Tuning an antibody Fv against a phage regulatory protein

The starting design was an antibody Fv modelled against a regulatory protein, or possibly one domain of it, from an unclassified Caudoviricetes phage. The structures were computed, so every effect on binding described here is a prediction, not a measurement.

Target sequence: MPRLAKSKEDKQRQSLVDAIDLYMIGKIRSGADSRTAARSLGIPYSTLNKRRQNPGSFTLREIQFIANVLNVSVPSLLGEKD

Starting design: VH: QVQLQQSDAELVKPGASVKISCKASGYISTDSYMHWVKQKPEQGLEWIGYIDLGDGDTKYNEKFKGKATLTADKSSSTAYMQLNSLTSEDSAVYFCKMNGDGYWGQGTTLTVSS VL: DIVMTQSQKFMSTSLGNRVSVTCKASQNIVYQLAWFQQKPGQSPKTLIYSISYRNSGVPDRFTGSGSGTDFTLTINNVQSEDLAEYFCQQFEDGPMTFGGGTKLEIK

Predicted complex (target, then binder):
Amino acid sequence: MPRLAKSKEDKQRQSLVDAIDLYMIGKIRSGADSRTAARSLGIPYSTLNKRRQNPGSFTLREIQFIANVLNVSVPSLLGEKD
Amino acid sequence: QVQLQQSDAELVKPGASVKISCKASGYISTDSYMHWVKQKPEQGLEWIGYIDLGDGDTKYNEKFKGKATLTADKSSSTAYMQLNSLTSEDSAVYFCKMNGDGYWGQGTTLTVSS
Amino acid sequence: DIVMTQSQKFMSTSLGNRVSVTCKASQNIVYQLAWFQQKPGQSPKTLIYSISYRNSGVPDRFTGSGSGTDFTLTINNVQSEDLAEYFCQQFEDGPMTFGGGTKLEIK
Repeated sequence: MPRLAKSKEDKQRQSLVDAIDLYMIGKIRSGADSRTAARSLGIPYSTLNKRRQNPGSFTLREIQFIANVLNVSVPSLLGEKD
Repeated sequence: QVQLQQSDAELVKPGASVKISCKASGYISTDSYMHWVKQKPEQGLEWIGYIDLGDGDTKYNEKFKGKATLTADKSSSTAYMQLNSLTSEDSAVYFCKMNGDGYWGQGTTLTVSS
Repeated sequence: DIVMTQSQKFMSTSLGNRVSVTCKASQNIVYQLAWFQQKPGQSPKTLIYSISYRNSGVPDRFTGSGSGTDFTLTINNVQSEDLAEYFCQQFEDGPMTFGGGTKLEIK
């Protein structure tokens, strides 16, 4: 099967995961455990892990809350221009 | 390049308390955690807990609650671990470790002997 | 508690070789898997944090990899100063826990 180019939705999902991972790595460098870092992002750790494996499953509320914690717009979180 | 300097080795009797210090020098971020780790050759490494140097919040391994108390003096960049009601099982090398990307102190050997 | 298992307690190799130290977790590790080195009579030194991020001042010949429950520290072009014990560590959830260590001997 030929490899297909990533869709716009795939790029948006990857942008969201990348932003979450960047935030988590920053909290981890400070020495916090991953569960504590997830709590500071406003989402239970087990839920974050499930969502990360299937980013299309993030709810609008979760995305809006994450954007607020990261102090970015929702479009920016998804890799779009404001 | 953070350097961590721990207080000297201690030889104490059972039932006593000890307070081990860990002084950080160099560039220290305001978002930093100080961890404490116990090392025994036969039992390996055990995490005791951390203190958030920014706000003083602590988290403990359940095994060390009541045994260890973690404090910090932000103005001197020094963290402290007090160990209470010492027994021979507390004899170990204790390390402070700063952050997740990790600077380790030189270790403090505690010997509890009657 | 997440149990970290290093199945190989001892490894022996020659200068210039490539070795892999493995670590298995009892639960998935997504973010916080670290590797540290402890030389005889010395304090530990963190080599790798967050699975694959090399700490400052750590030579490029040290690389971390893995996902899920299986993690590897790879040492390329082994040098005499790599004589040490190597530990994996997690702080994903619960108490921070450590592998039992792997001693690397160099001939």

Numbering is sequential along each chain, with no antibody scheme applied. The Fv sat over the target's short G31-A32-D33 loop and the helices around it. Heavy-chain Y33 and H35 met target S30 to A32, the heavy-chain CDR-H3 lay against R29, and heavy-chain D31 and K59 paired with target K27 and D33. Light-chain CDR-L1 reached target D21, M24, I28 and R52, while CDR-L3 ran along A32 to R35 and touched Y45. Each variant was compared with the baseline, meaning the best design up to that point.

The first variant, light-chain E92Y, reduced predicted binding sharply. The CDR-L3 glutamate had hydrogen-bonded to target S34 and Y45, with its backbone paired to S34 and R35. With tyrosine the complex could not be placed reliably, so the new contacts are unknown, but a large ring may not fit this polar site.

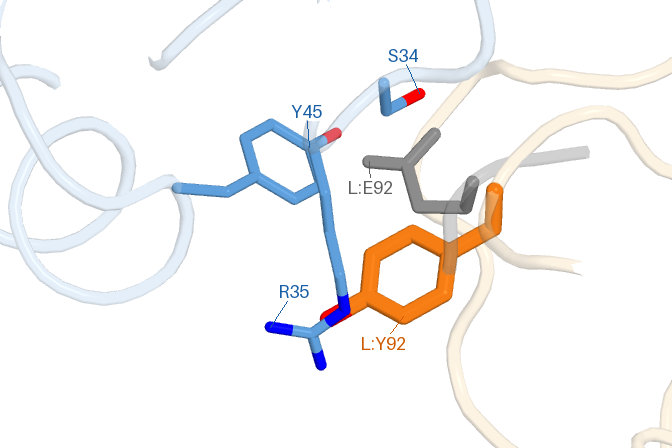
Light-chain E92Y near target S34, R35 and Y45, with the old side chain in gray, the new one in orange and target residues in blue. These views use one predicted model apiece and draw its polar contacts as dashes; the description keeps to bonds found in a majority of the models.

Heavy-chain K59G also came out far behind in the prediction, again without a trustworthy binding geometry. This CDR-H2 lysine had formed a salt bridge with target D33. Glycine offers neither charge nor reach, which suggests that the pairing helped anchor the loop.

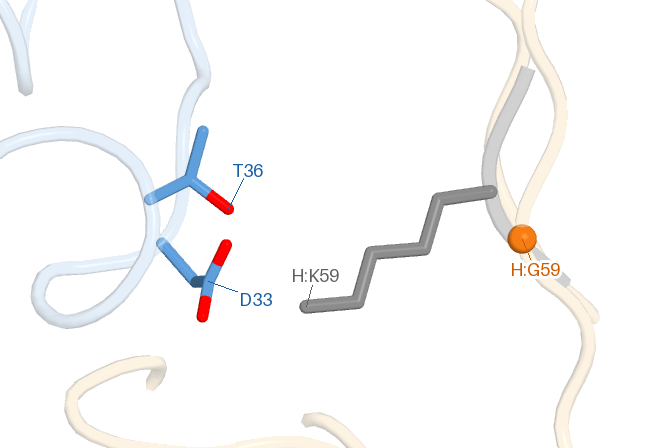
Heavy-chain K59G beside target D33 and T36.

With light-chain Y31P, the modelled interface deteriorated. The CDR-L1 tyrosine had hydrogen-bonded to target D21 and R52 and rested against D21, M24 and I28, whereas proline only grazed Y45. Light-chain V30, Q32 and F91 lost contacts too, and new hydrogen bonds from heavy-chain Y50 to target D33 and T36 apparently did not compensate.

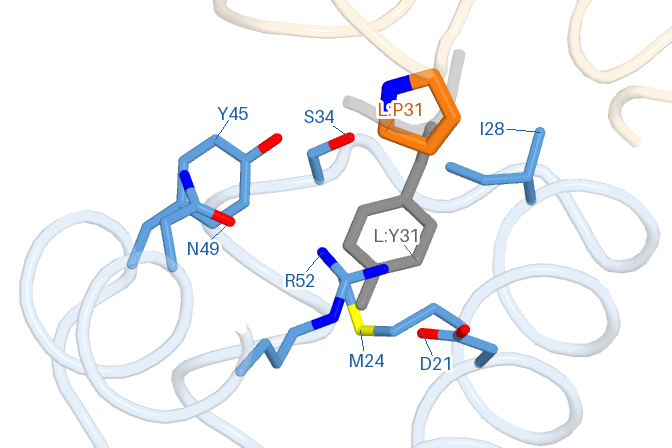
Light-chain Y31P with target D21, M24, I28, Y45 and R52.

Heavy-chain G100N was expected to be a weaker binder. The asparagine kept this CDR-H3 position's backbone bond to target R29, added a hydrogen bond to the I28 backbone and leaned on G31. Heavy-chain D31 also gained a bond to target S30. These gains do not explain the result, though a side chain might strain a loop shape that suits glycine.

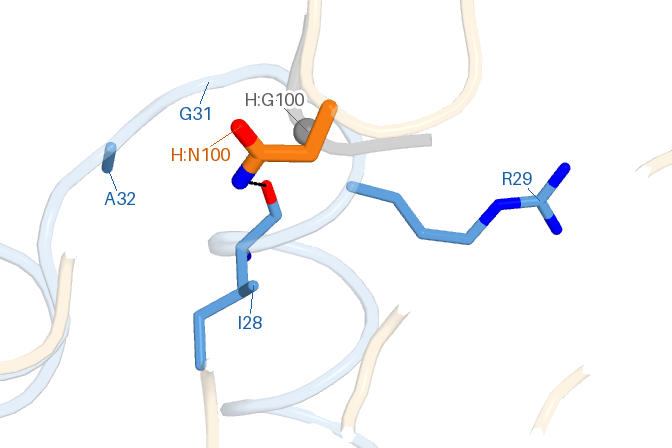
Heavy-chain G100N against target I28, R29, G31 and A32.

Light-chain E92D improved predicted binding and became the baseline. Aspartate retained the hydrogen bonds and packing with target S34 and Y45 and the backbone bond with R35. The backbone bond with S34 was lost, as was the contact between light-chain V30 and target R52. Contacts alone do not account for the gain, but a shorter acid may hold the same partners with less flexibility to give up.

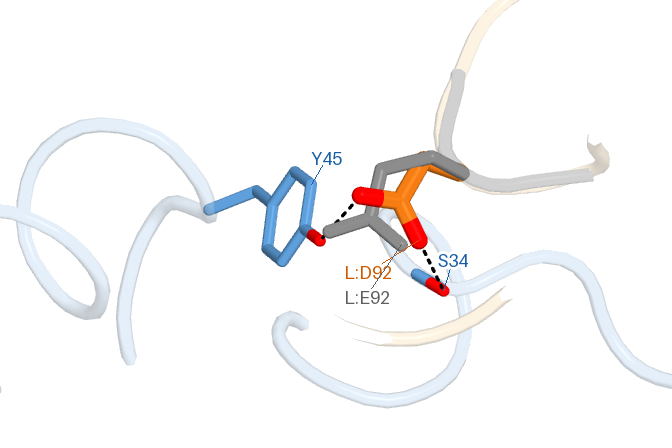
Light-chain E92D next to target S34 and Y45.

On this new baseline, heavy-chain G100N again came out behind in the prediction. Asparagine once more kept the R29 backbone bond and added one to target I28, so that extra bond had failed to pay off in either background.

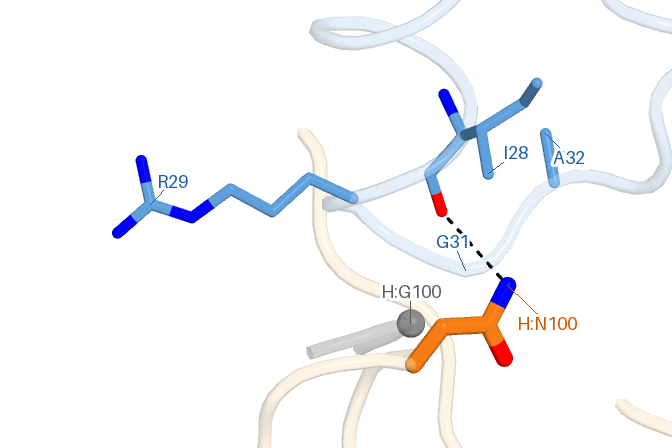
Heavy-chain G100N in the light-chain D92 background, with target I28, R29, G31 and A32.

Predicted binding was essentially unchanged by heavy-chain Y33F, and the baseline stayed. In CDR-H1, phenylalanine made the same backbone bond to target S30 and covered S30, G31 and A32 as tyrosine had. The hydroxyl seemed to contribute little.

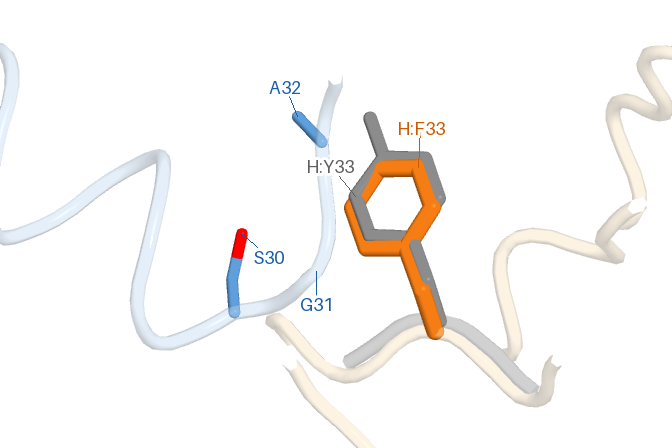
Heavy-chain Y33F over target S30, G31 and A32.

Light-chain F91W made the modelled interface deteriorate badly. The CDR-L3 phenylalanine had lain against target A32 and D33 with a backbone bond to S34, but tryptophan only brushed that stretch. The whole binding geometry shifted, separating heavy-chain Y33 from target S30 and breaking the bond from heavy-chain H35 to target G31. The larger ring probably lacked room.

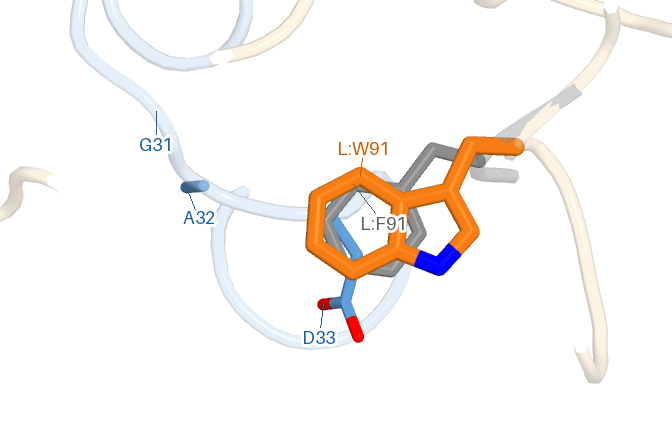
Light-chain F91W at target G31, A32 and D33.

Light-chain Q32R was expected to be a much weaker binder. The CDR-L1 glutamine had touched target I28 and hydrogen-bonded to the A32 backbone. Arginine kept both and added packing and a backbone bond at G31, so lost contacts were not the explanation. Its bulk, or its positive charge against an arginine-rich target surface, may have been the cost.

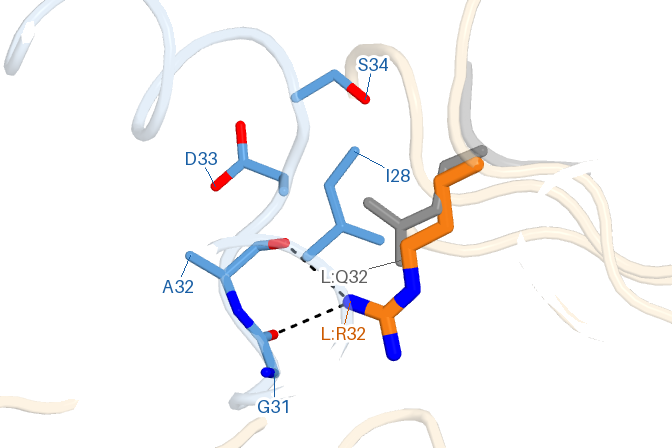
Light-chain Q32R near target I28, G31 and A32.

The heavy-chain D101L mutation reduced predicted binding. This CDR-H3 aspartate had formed a salt bridge with target R29, which leucine, similar in shape but uncharged, hardly reached. Heavy-chain N99 also came off target S30, although light-chain V30 regained target R52. The missing charge partner is the likeliest cause.

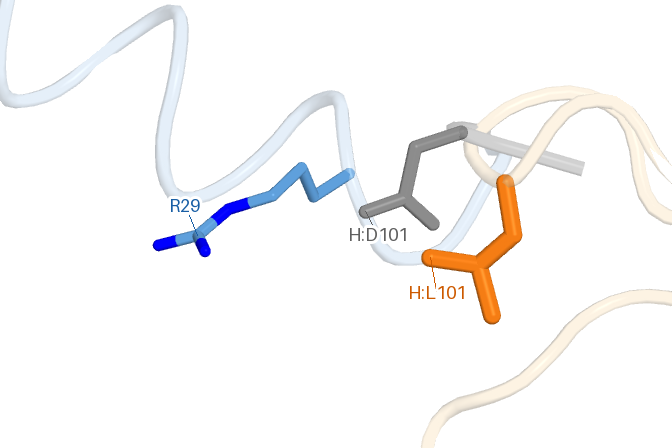
Heavy-chain D101L beside target R29.

Light-chain D93M likewise fell behind in the prediction. Methionine lay against target R35 but could not reproduce the CDR-L3 aspartate's salt bridge, suggesting that nonpolar contact was a poor trade for charge pairing.

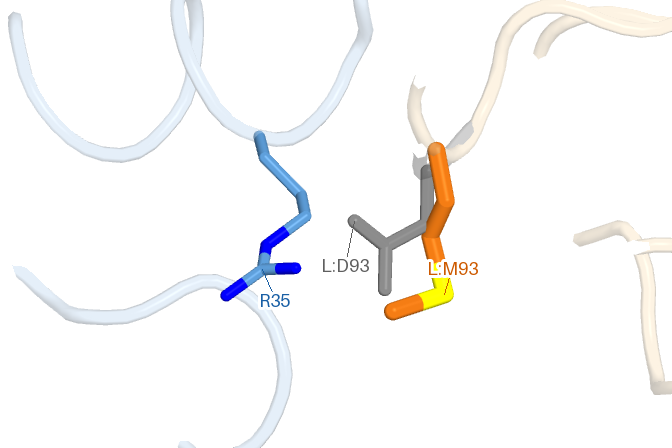
Light-chain D93M beside target R35.

The modelled interface deteriorated with heavy-chain N99Y. The CDR-H3 asparagine had rested on target S30, while tyrosine made only glancing contact with R29, S30 and G31. There may have been no space to seat a ring so close to the end of the helix.

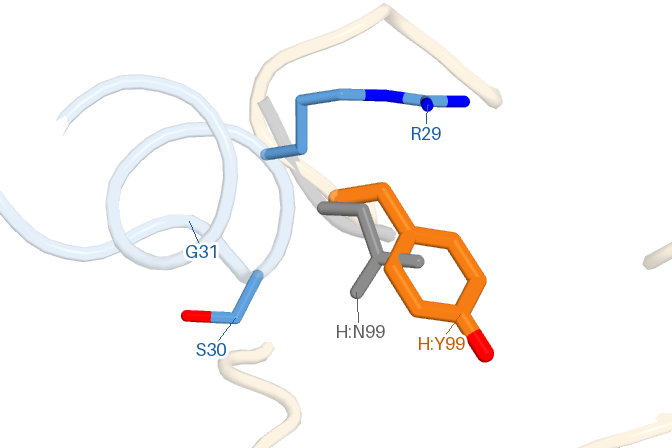
Heavy-chain N99Y near target R29, S30 and G31.

Light-chain Y31V reduced predicted binding. In this baseline the tyrosine touched target D21, M24, I28, Y45 and R52, hydrogen-bonding to D21 and R52. Valine kept only I28, and light-chain D92 lost its backbone bond to target R35. As with proline, a short nonpolar residue seemed unable to span the site.

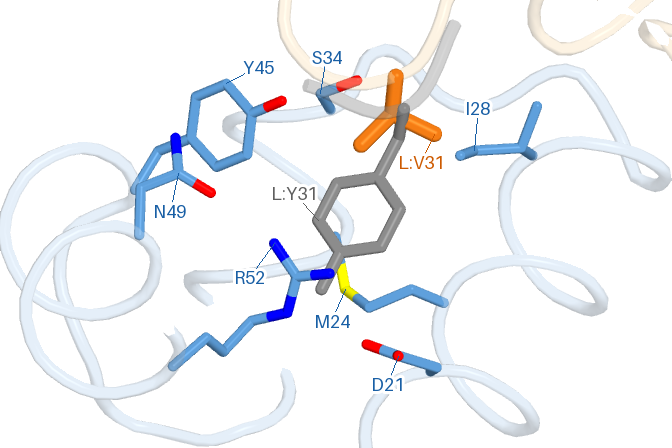
Light-chain Y31V with target D21, M24, I28, Y45 and R52.

Heavy-chain D31E came out about level in the prediction and was not kept. Either acid at this CDR-H1 position formed the salt bridge with target K27, so length appeared to matter little.

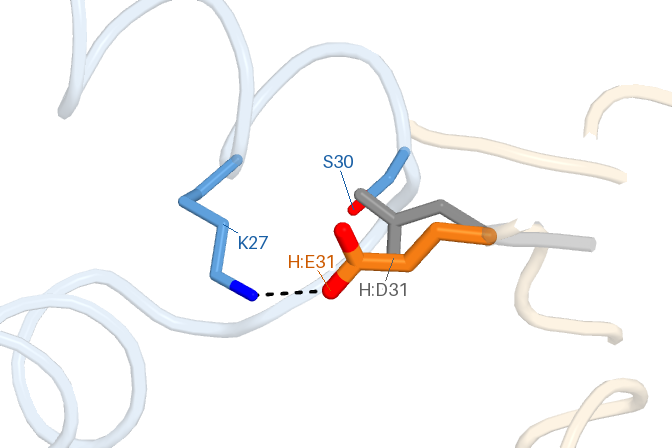
Heavy-chain D31E near target K27 and S30.

Light-chain D93W was expected to be a weaker binder. Tryptophan spread across target R35, Y45 and S46, but the salt bridge disappeared, along with the backbone bond between light-chain D92 and target R35. Together with methionine, this pointed to charge mattering more here than covered surface.

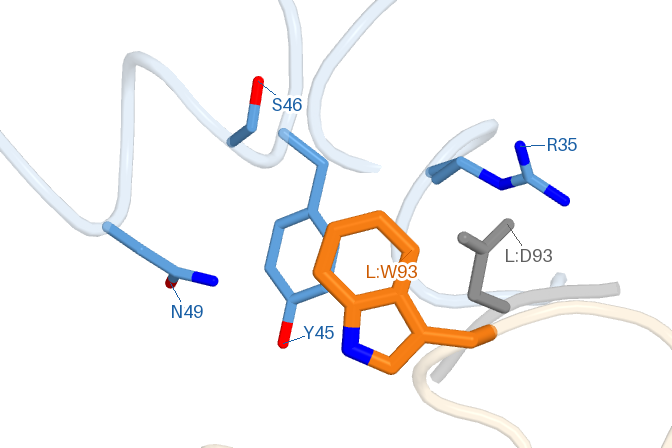
Light-chain D93W against target R35, Y45 and S46.

With heavy-chain N99G the modelled interface improved, and this variant became the baseline. Glycine gave up the packing on target S30 and only skimmed I28 to G31, but neighbouring heavy-chain G100 gained a backbone-to-backbone bond with target I28. Removing the side chain plausibly let CDR-H3 settle against the helix end, which would also fit the poor showing of tyrosine.

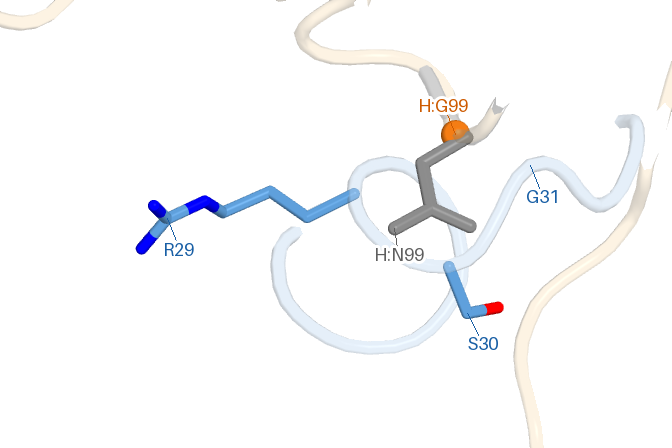
Heavy-chain N99G near target R29, S30 and G31.

Light-chain Q32D came out ahead in the prediction and was carried forward. Aspartate stayed against target I28 but lost the hydrogen bond to the A32 backbone, with no new salt bridge to explain the gain. Since arginine had done so badly here, a smaller, negative side chain may simply suit this largely basic surface.

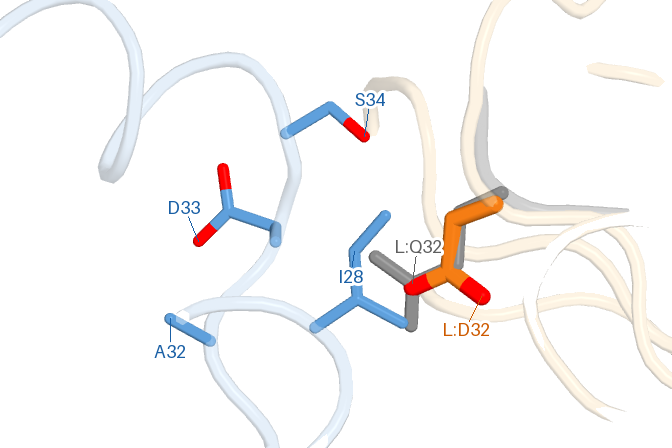
Light-chain Q32D with target I28, A32, D33 and S34.

Retested on that baseline, heavy-chain Y33F again left predicted binding about the same. Both rings covered target S30 to A32 with the same backbone bond to S30, and tyrosine was retained.

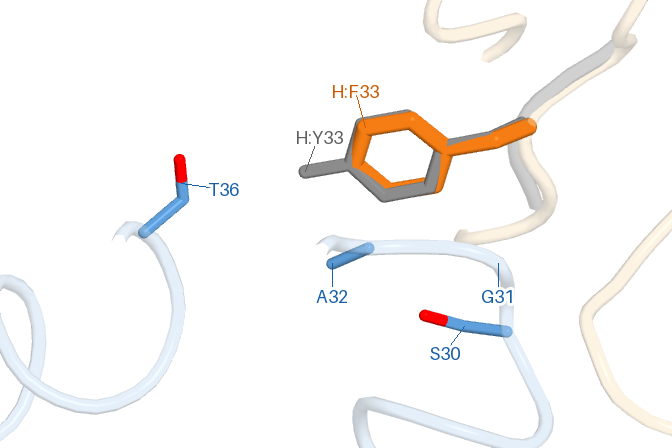
Heavy-chain Y33F in the updated background, over target S30, G31 and A32.

The best design overall combined light-chain E92D, heavy-chain N99G and light-chain Q32D. Its interface was confidently modelled, and it was expected to be a much stronger binder than the starting design.

Final design: VH: QVQLQQSDAELVKPGASVKISCKASGYISTDSYMHWVKQKPEQGLEWIGYIDLGDGDTKYNEKFKGKATLTADKSSSTAYMQLNSLTSEDSAVYFCKMGGDGYWGQGTTLTVSS VL: DIVMTQSQKFMSTSLGNRVSVTCKASQNIVYDLAWFQQKPGQSPKTLIYSISYRNSGVPDRFTGSGSGTDFTLTINNVQSEDLAEYFCQQFDDGPMTFGGGTKLEIK

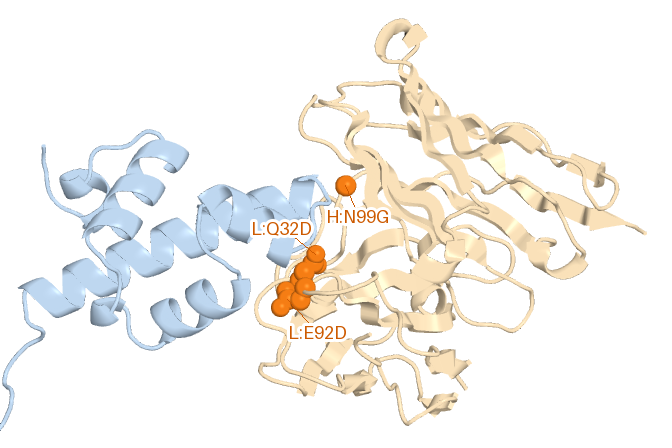
The final complex, with the target in pale blue, the binder in pale orange and side chains that differ from the start as orange spheres.

For this target, the predictions favored a close fit around the I28 to R35 stretch, with its charges matched: lysine at heavy-chain 59 for target D33, aspartate at heavy-chain 101 for R29, and aspartate at light-chain 93 for R35. They preferred short acids at light-chain 32 and 92, and glycines at heavy-chain 99 and 100, where the CDR-H3 backbone met the target's.

The modelled interface also relied on well-sized aromatics: tyrosine at light-chain 31 to bridge target D21 and R52, phenylalanine at light-chain 91 against A32 and D33, and either ring at heavy-chain 33. Heavy-chain H35 and light-chain Y49 and Y53 remained in contact but were never varied. The predictions argued against removing the charge partners of target R29, D33 or R35, shortening light-chain Y31, putting arginine at light-chain 32, or adding bulk at light-chain 91 and 92 or heavy-chain 99 and 100, even where a larger residue made extra contacts.